Scientist: How can a small helical binder grip a site where greasy side chains lie among charged ones, spread over strands and loops? The target is a lambda phage tail tube protein N-terminal domain-containing protein.

The target sequence is MSKSRSVGTVLNINSKKVGALKSIGGLELSADTVDVSDLGNSTGYREFLQGFKDAGEIALSGFYDGEDEGQAEVYTLLESGEIVACSIVFPAAIGKTWSFKAVVTKFATSADLDDAITFEASLKVSGKPTLAATESNPSQNTGG

The starting binder is SPYDNFTEEEIEELYQEAKELFLEEIGASEEDFEELIDIFGPSANSLIFLLSVFKQWIEEEKNQ

In silico complex, binder last:
């Protein structure tokens, strides 16, 4: 495994970054919208994307950090049951952010055999996600 | 799970298609692709999700 490997993808929940995240997964999509022979066909991808809006869970895992504001927020939201704004910010070269609303349905920690404490969490997506260009601070006109 | 029915060959085809779209159509780096595979995993579910994101991006560029 490369020593220089880094995670450029960021998950935010209620405007807080979830730190020490190692995996985002667990998305379920209708198998009827996927045909390997159609993946190179833009029409097939459009049908696939429409099926996606019914798949509602995202699984998170990583290393537990009791000082991380994002992990603390996940626990708080598990207790409250509130639907909150979330986003996945893809690496800068992609320049896209996947935005959605979700409720936290799970937060758990467990000891690892190598002494690291891990966490797992689940988000239930509510409503339709959107994909848009990653928002940054508007460029200021410094010449003015 | 419907995604448990994908063969190794089918998963490899998903991987290569996702990689091709990312590198050639989107024009991003192999290092960034490997990072996405690291965090989302190389499973059929993850590759299908990534394909959906990449295709949506490409579709938006076509509609400029």
């Amino acid at each position: 495994m490369s020593k220089s490997r880094s995670v450029g993808t960021v998950l935010n929940i209620n405007s807080k970054k979830v730190g020490a995240l190692k995996s985002i997964g667990g998305l379920e999509l209708s198998a009827d919208t996927v045909d390997v022979s159609d993946l190179g066909n833009s029409t097939g991808y459009r049908e696939f994307l429409q099926g996606f809006k019914d798949a509602g869970e995202i699984a998170l895992s990583g290393f537990y950090d009791g000082e991380d504001e994002g992990q603390a927020e996940v626990y708080t939201l598990l207790e409250s049951g509130e639907i909150v704004a979330c986003s996945i910010v893809f690496p800068a070269a992609i320049g896209k952010t996947w935005s959605f609303k979700a409720v936290v349905t799970k937060f758990a920690t467990s000891a690892d055999l190598d002494d690291a404490i891990t966490f797992e969490a689940s988000l239930k997506v509510s409503g339709k996600p959107t994909l848009a260009a990653t928002e940054s601070n508007p460029s200021q006109n410094t010449g003015g | 799970s419907p995604y448990d029915n994908f063969t190794e060959e089918e998963i490899e085809e998903l991987y290569q298609e996702a990689k091709e779209l990312f590198l050639e159509e989107i024009g991003a780096s192999e290092e960034d692709f490997e990072e996405l595979i690291d965090i989302f995993g190389p499973s059929a579910n993850s590759l299908i999700f990534l394909l959906s994101v990449f295709k949506q991006w490409i579709e938006e560029e076509k509609n400029q």

Colleague: It has to repay the cost of displacing water, and at the outset it has no reliable placement on the target. Every structure and outcome here is computed, with nothing measured in a lab.

Scientist: Would the binder improve with glutamate 17 to histidine, leucine 36 to lysine and serine 52 to alanine, one in each helix?

Colleague: No, that step is a predicted setback. Neither version settles on the target, so contacts cannot explain it.

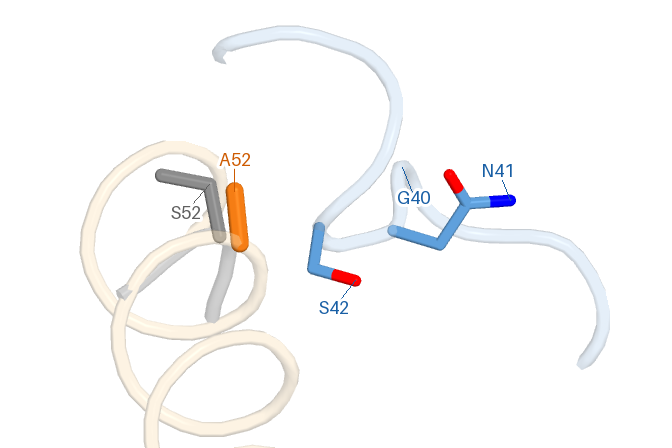
Serine 52 to alanine near target Gly40, Asn41 and Ser42, with the old side chain overlaid in gray, the new one orange and target residues blue. Throughout, dashed lines are the polar contacts of just the one model drawn; the text goes by what most predictions agree on, which may be fewer bonds.

Scientist: How does isoleucine 48 to valine, in helix 3, change affinity?

Colleague: It probably leaves predicted affinity unchanged. The placement stays uncertain, and the start remains the running best.

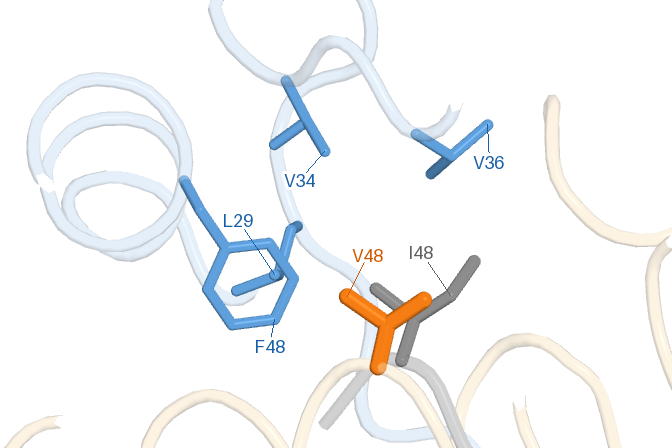
Isoleucine 48 to valine near target Leu29, Val34, Val36 and Phe48.

Scientist: Aspartate 38 to leucine, in helix 2: good idea or bad?

Colleague: Bad; predicted binding drops. Trading this charge for hydrocarbon yields no dependable interface to interpret.

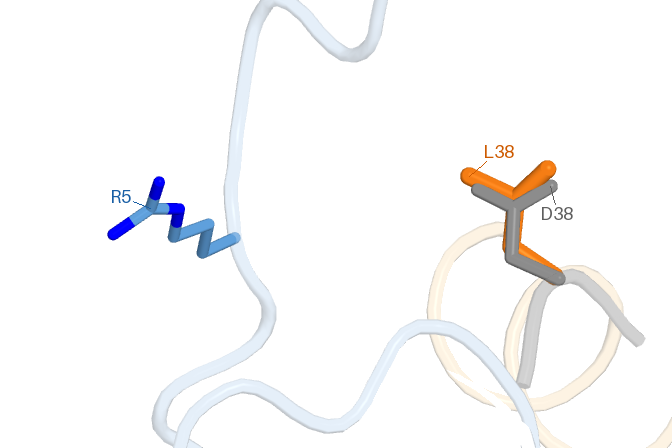
Aspartate 38 to leucine near target Arg5.

Scientist: Would tyrosine 3 to phenylalanine in the opening loop help, with lysine 55 to arginine and glutamine 56 to lysine in helix 3?

Colleague: No, the prediction worsens. With the placement still unresolved, the cause is unclear.

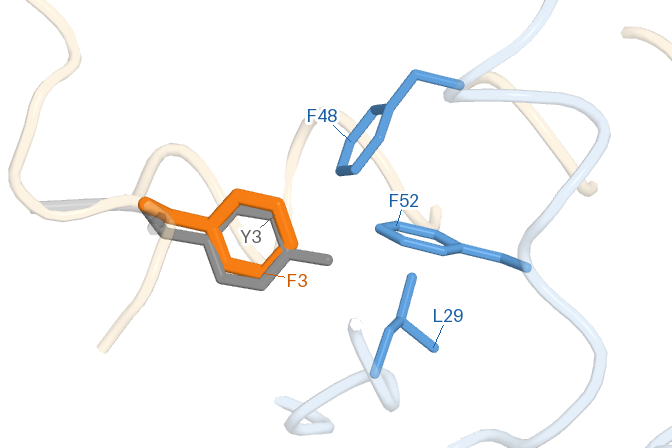
Tyrosine 3 to phenylalanine, overlaid near target Leu29, Phe48 and Phe52.

Scientist: What happens to affinity with isoleucine 39 to methionine in helix 2, plus lysine 55 to arginine and tryptophan 57 to lysine in helix 3?

Colleague: Predicted affinity rises greatly, and this becomes the running best. A defined complex appears. Met39 lies against target Leu21, Lys22, Ser23 and Ile24, with a hydrogen bond between its backbone and that of Ile24. Lys57 meets target Ile94, while Arg55 has no consistent partner. Flexible, unbranched methionine may let the backbones approach, but this step cannot separate the replacements.

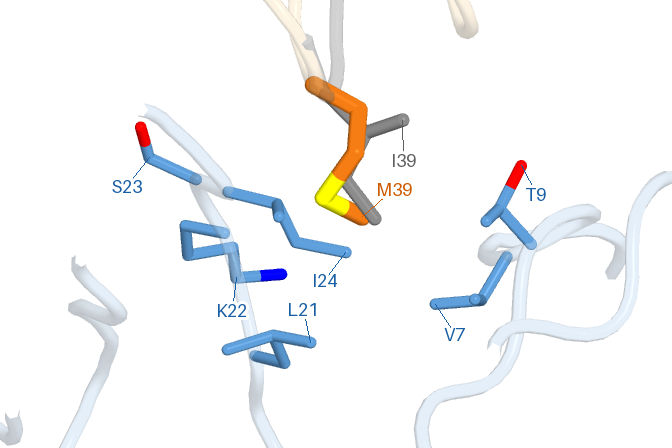
Isoleucine 39 to methionine near target Leu21, Lys22, Ser23 and Ile24.

Scientist: Leucine 50 in helix 3 only grazes target Phe90. Is leucine 50 to alanine a good idea?

Colleague: No, modelled binding drops. Ala50 loses that touch, although binder Phe49 gains target Glu28. Leucine may support the hydrophobic packing around it.

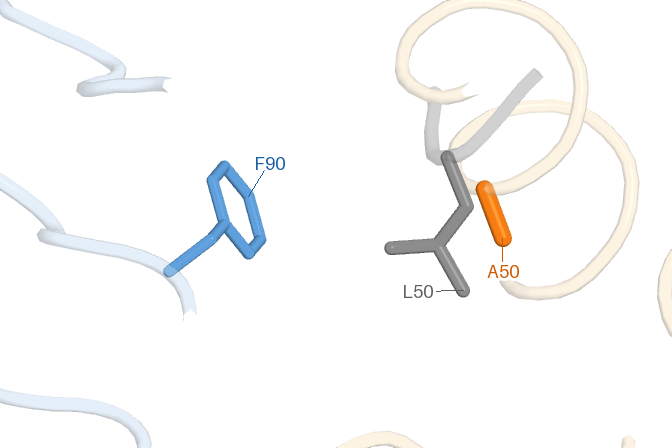
Leucine 50 to alanine near target Phe90.

Scientist: Would isoleucine 48 to tyrosine improve the running best? The isoleucine now rests on target Leu29 and Phe48.

Colleague: No, the prediction is a lateral change, so isoleucine stays. Tyr48 reaches target Leu39, Tyr45 and Phe48, and binder Tyr3, Phe49 and Lys57 gain contacts too. Extra contacts need not mean a better fit.

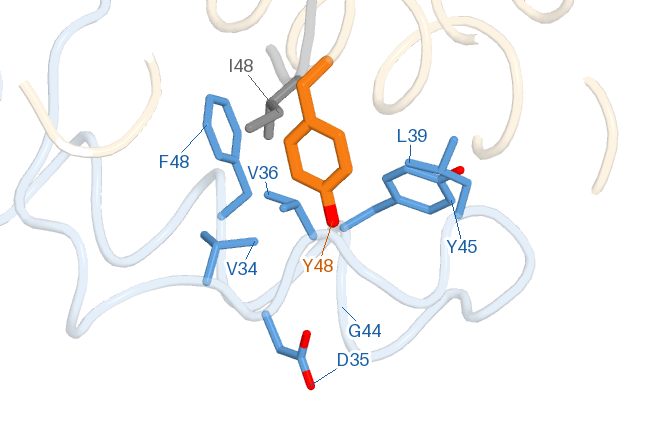
Isoleucine 48 to tyrosine near target Leu39, Tyr45 and Phe48.

Scientist: How does affinity respond to glutamate 35 to tryptophan, isoleucine 48 to tryptophan and glutamate 60 to glutamine? Glu35 in helix 2 brushes target Ser6, Val7 and Gly8; Glu60 in helix 3 forms a salt bridge with target Lys96.

Colleague: It is predicted to fall sharply. Trp35 lies on target Arg5 and Val7, Trp48 has no stable contact, and Gln60 makes a hydrogen bond in place of the salt bridge. Both excess bulk and lost charge pairing could contribute.

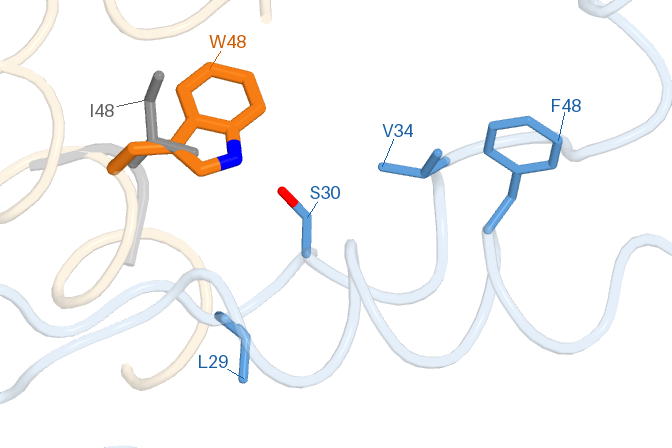
Isoleucine 48 to tryptophan near target Leu29, Val34 and Phe48.

Scientist: Good or bad: methionine 39 to isoleucine, glutamine 56 to alanine and lysine 57 to tryptophan? Those residues touch the target's Leu21 to Ile24 stretch, Leu131 and Ile94, respectively.

Colleague: Bad; computed binding drops steeply, and the defined placement disappears. This suggests that Met39, Lys57 or both matter, though losing Gln56 clouds the comparison.

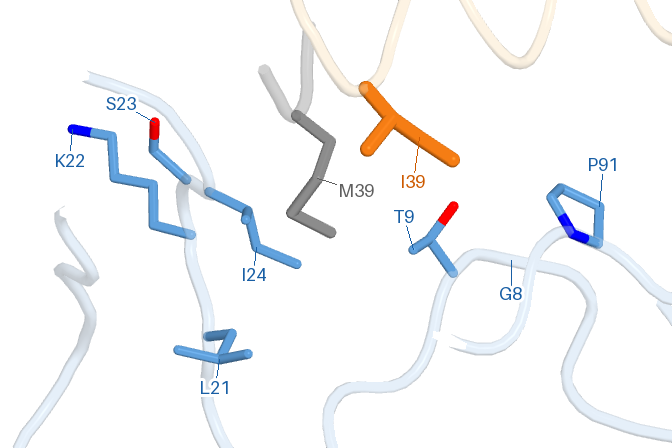
Methionine 39 to isoleucine near target Leu21, Lys22, Ser23 and Ile24.

Scientist: Would methionine 39 to phenylalanine alone do better against that same stretch?

Colleague: No, it is a predicted setback. Phe39 keeps those contacts and the backbone hydrogen bond, and adds target Thr9. The contacts don't explain the loss; perhaps a rigid ring fits less comfortably.

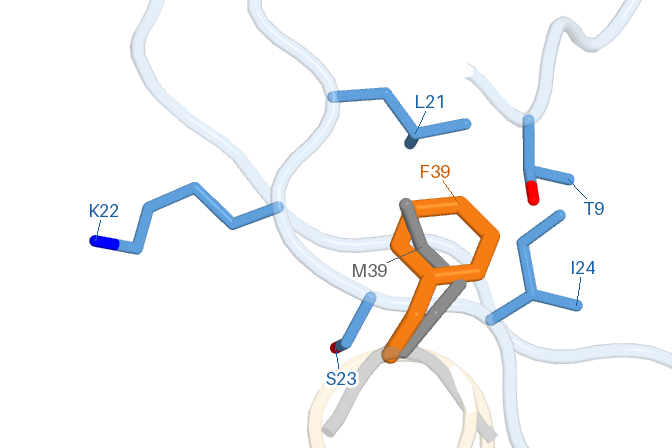
Methionine 39 to phenylalanine near target Thr9, Leu21 and Ile24.

Scientist: How does affinity change with glutamate 13 to alanine in helix 1, plus glutamine 56 to histidine and isoleucine 58 to valine in helix 3? Only Gln56 has a regular partner, target Leu131.

Colleague: It is expected to stay level, so none is kept. His56 retains Leu131 and adds target Leu49 and a hydrogen bond to target Lys96, which may merely repay the cost of shedding water.

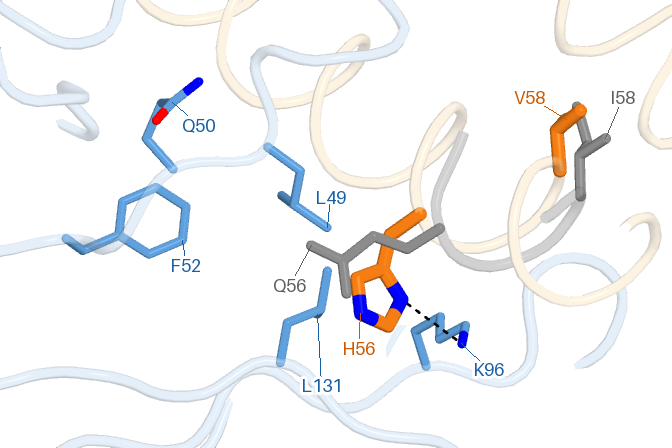
Glutamine 56 to histidine and isoleucine 58 to valine near target Leu49, Lys96 and Leu131.

Scientist: Are glutamate 13 to glutamine, phenylalanine 49 to aspartate and serine 52 to threonine a good idea? In helix 3, Phe49 nestles against target Leu27, Phe90 and Trp98, and Ser52 skims target Gln50 and Phe52.

Colleague: No, predicted binding weakens. The binder shifts, Asp49 loses Phe90, and Gln13 and Thr52 just reach target Leu39 and Leu131, respectively. A charge in that greasy patch is a plausible cause, though not isolated.

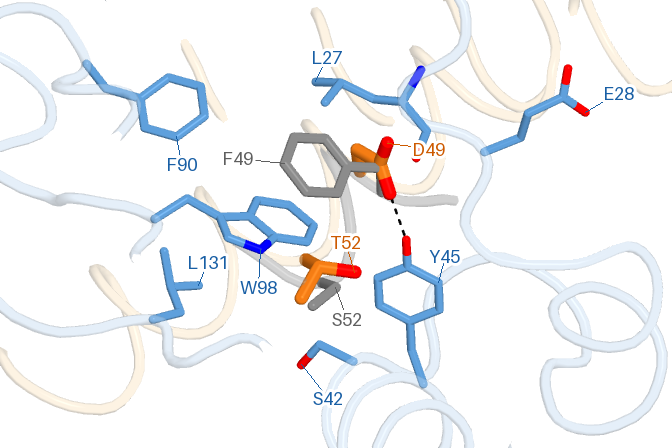
Phenylalanine 49 to aspartate and serine 52 to threonine near target Leu27, Phe90, Trp98 and Leu131.

Scientist: Would lysine 57 to aspartate, where lysine leans on target Ile94, improve the running best?

Colleague: No, it is a large predicted setback. Asp57 touches target Lys96 instead. Despite those opposite charges, short aspartate probably cannot replace the packing of lysine's long hydrocarbon stem.

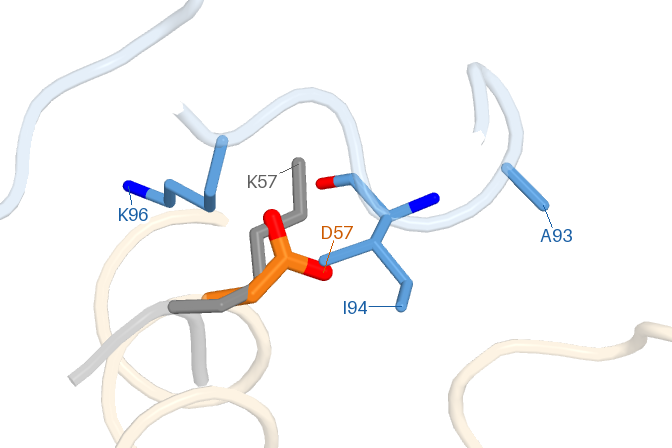
Lysine 57 to aspartate near target Ala93, Ile94 and Lys96.

Scientist: What do glutamate 10 to histidine, phenylalanine 22 to tyrosine and glutamate 35 to methionine do to affinity? In helix 1, Glu10 has no lasting partner and Phe22 meets target Ile94; Glu35 skims target Ser6 to Gly8.

Colleague: Probably little, by the prediction, so none carries forward. His10 stays free, Tyr22 keeps Ile94, and Met35 brushes Ser6 and Gly8. New contacts elsewhere, including a hydrogen bond from binder Ser52 to the backbone of target Tyr45, bring no net benefit.

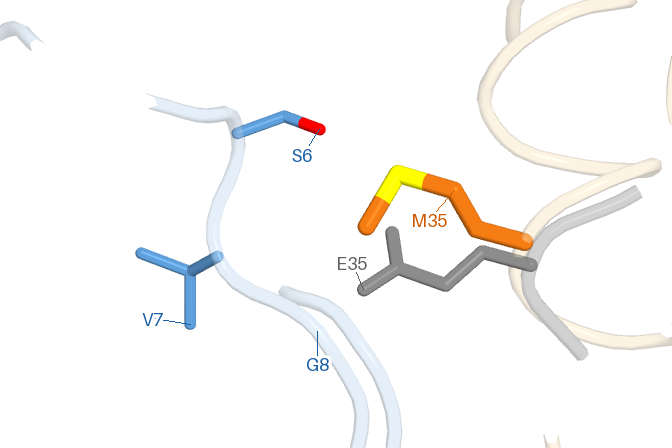
Glutamate 35 to methionine near target Ser6, Val7 and Gly8.

Scientist: Good or bad: glutamate 10 to glycine, glutamate 13 to glutamine and phenylalanine 49 to tryptophan? Only Phe49 engages the target, at Leu27, Phe90 and Trp98.

Colleague: Bad; modelled binding declines. Trp49 keeps those partners and adds target Phe52, while Gly10 and Gln13 stay unengaged. The larger ring may crowd the patch, or glycine may loosen helix 1.

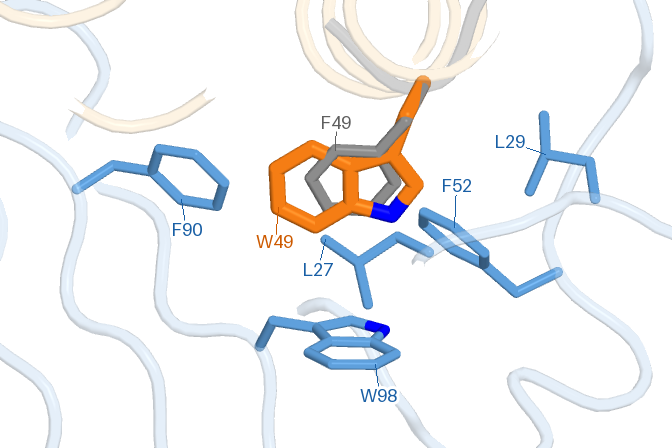
Phenylalanine 49 to tryptophan near target Leu27, Phe52, Phe90 and Trp98.

Scientist: Would phenylalanine 22 to leucine, at the contact with target Ile94, improve the running best?

Colleague: Yes, it is a predicted improvement and becomes the running best. Leu22 still meets Ile94, and binder Glu35 gains hydrogen bonds to the side chain and backbone of target Thr9. The smaller residue may let the helices seat better.

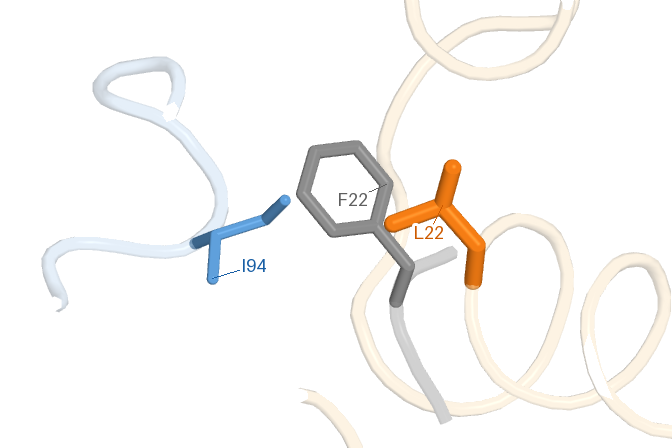
Phenylalanine 22 to leucine near target Ile94.

Scientist: How do aspartate 32 to glutamate, isoleucine 48 to valine and glutamate 60 to aspartate affect affinity? Asp32 in helix 2 grazes target Pro91 and Ala93, Ile48 now sits on target Val34 and Val36, and Glu60 pairs with target Lys96.

Colleague: Computed affinity is about the same, so the running best stands. Glu32 and Asp60 preserve their contacts, while Val48 only brushes target Leu29. Binder Phe6 gains target Val34, perhaps offsetting the loss of Glu35's hydrogen bonds.

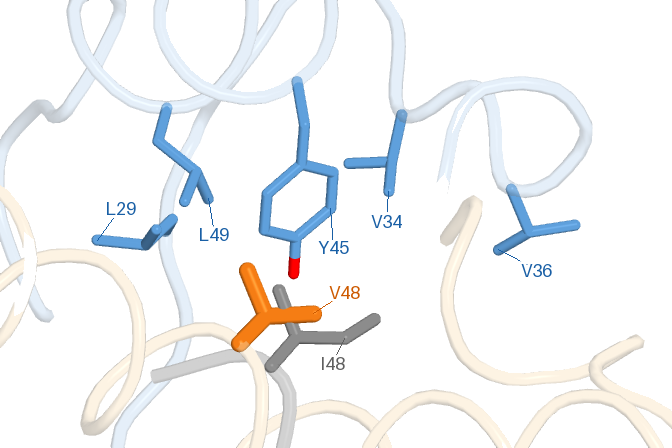
Isoleucine 48 to valine near target Leu29, Val34 and Val36.

Scientist: Valine 53 to methionine, phenylalanine 54 to tyrosine and glutamate 60 to aspartate, all in helix 3: good or bad? Val53 touches target Phe90, Lys96 and Leu131, Phe54 touches target Ile94, and Glu60 has its salt bridge.

Colleague: Bad; predicted binding falls. Those contacts persist and Met53 adds Ile94, but the binder shifts onto target Tyr45 and Glu35 loses its hydrogen bonds. Added bulk may be what displaces it.

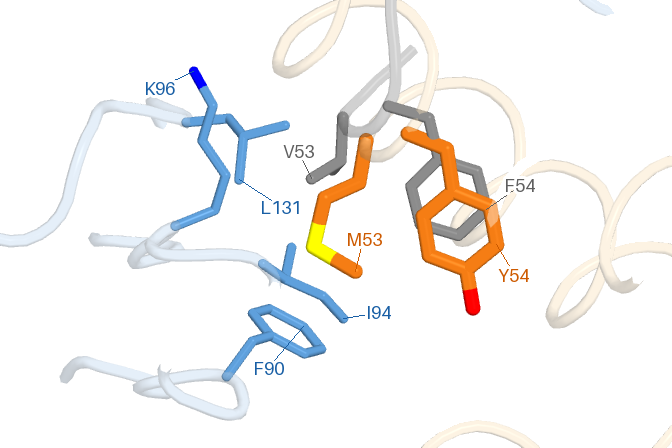
Valine 53 to methionine and phenylalanine 54 to tyrosine near target Phe90, Ile94, Lys96 and Leu131.

Scientist: Would glutamine 56 to glutamate be an improvement? Gln56 now lies against target Leu131 and Lys96, hydrogen bonding to the lysine.

Colleague: No, it is predicted to be a sideways move, and glutamine stays. Glu56 keeps only Leu131; a nearby opposite charge does not guarantee a salt bridge.

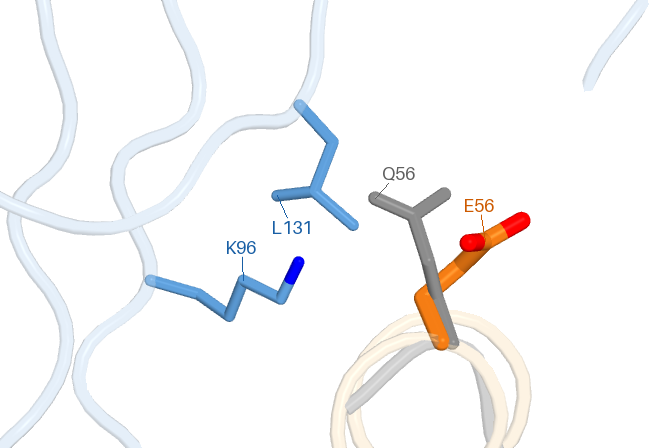
Glutamine 56 to glutamate, overlaid near target Lys96 and Leu131.

Scientist: Which design comes out best overall?

Colleague: The one carrying phenylalanine 22 to leucine, isoleucine 39 to methionine, lysine 55 to arginine and tryptophan 57 to lysine. It is predicted to be far better than the start, with a confidently modelled interface.

Its sequence is SPYDNFTEEEIEELYQEAKELLLEEIGASEEDFEELIDMFGPSANSLIFLLSVFRQKIEEEKNQ

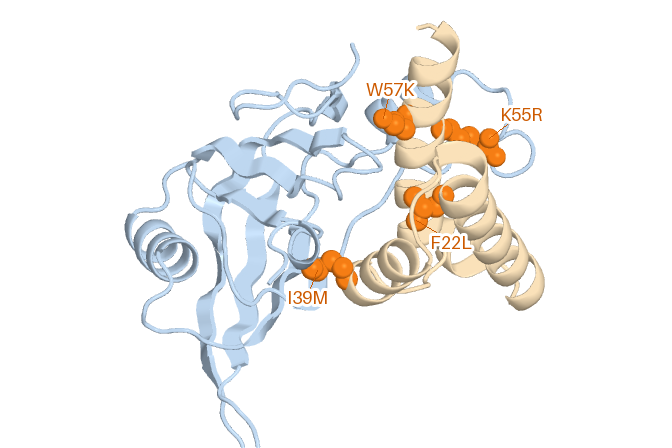
The final complex, with the target pale blue, the binder pale orange and side chains that differ from the start as orange spheres.

Scientist: So what does this target want from a binder?

Colleague: The predictions favor a hydrophobic center of moderately sized side chains. Binder Leu36, Phe40, Phe49 and Val53 gather around target Phe90, while Leu22, Phe54 and the long stem of Lys57 cover target Ile94. Flexible Met39 suits the target stretch from Leu21 to Ile24, where the backbones hydrogen bond.

Around that center, they favor polar partners: Glu35 for target Thr9, Gln56 and Glu60 for target Lys96, and Tyr3 and Asn45 for the target backbone. Binder position 48 tolerates tyrosine or valine.

They argue against alanine at binder position 50, aspartate at 57 and phenylalanine at 39. Less certainly, since those replacements come in groups, they also disfavor a charge at 49 and extra bulk at 49, 53 or 54.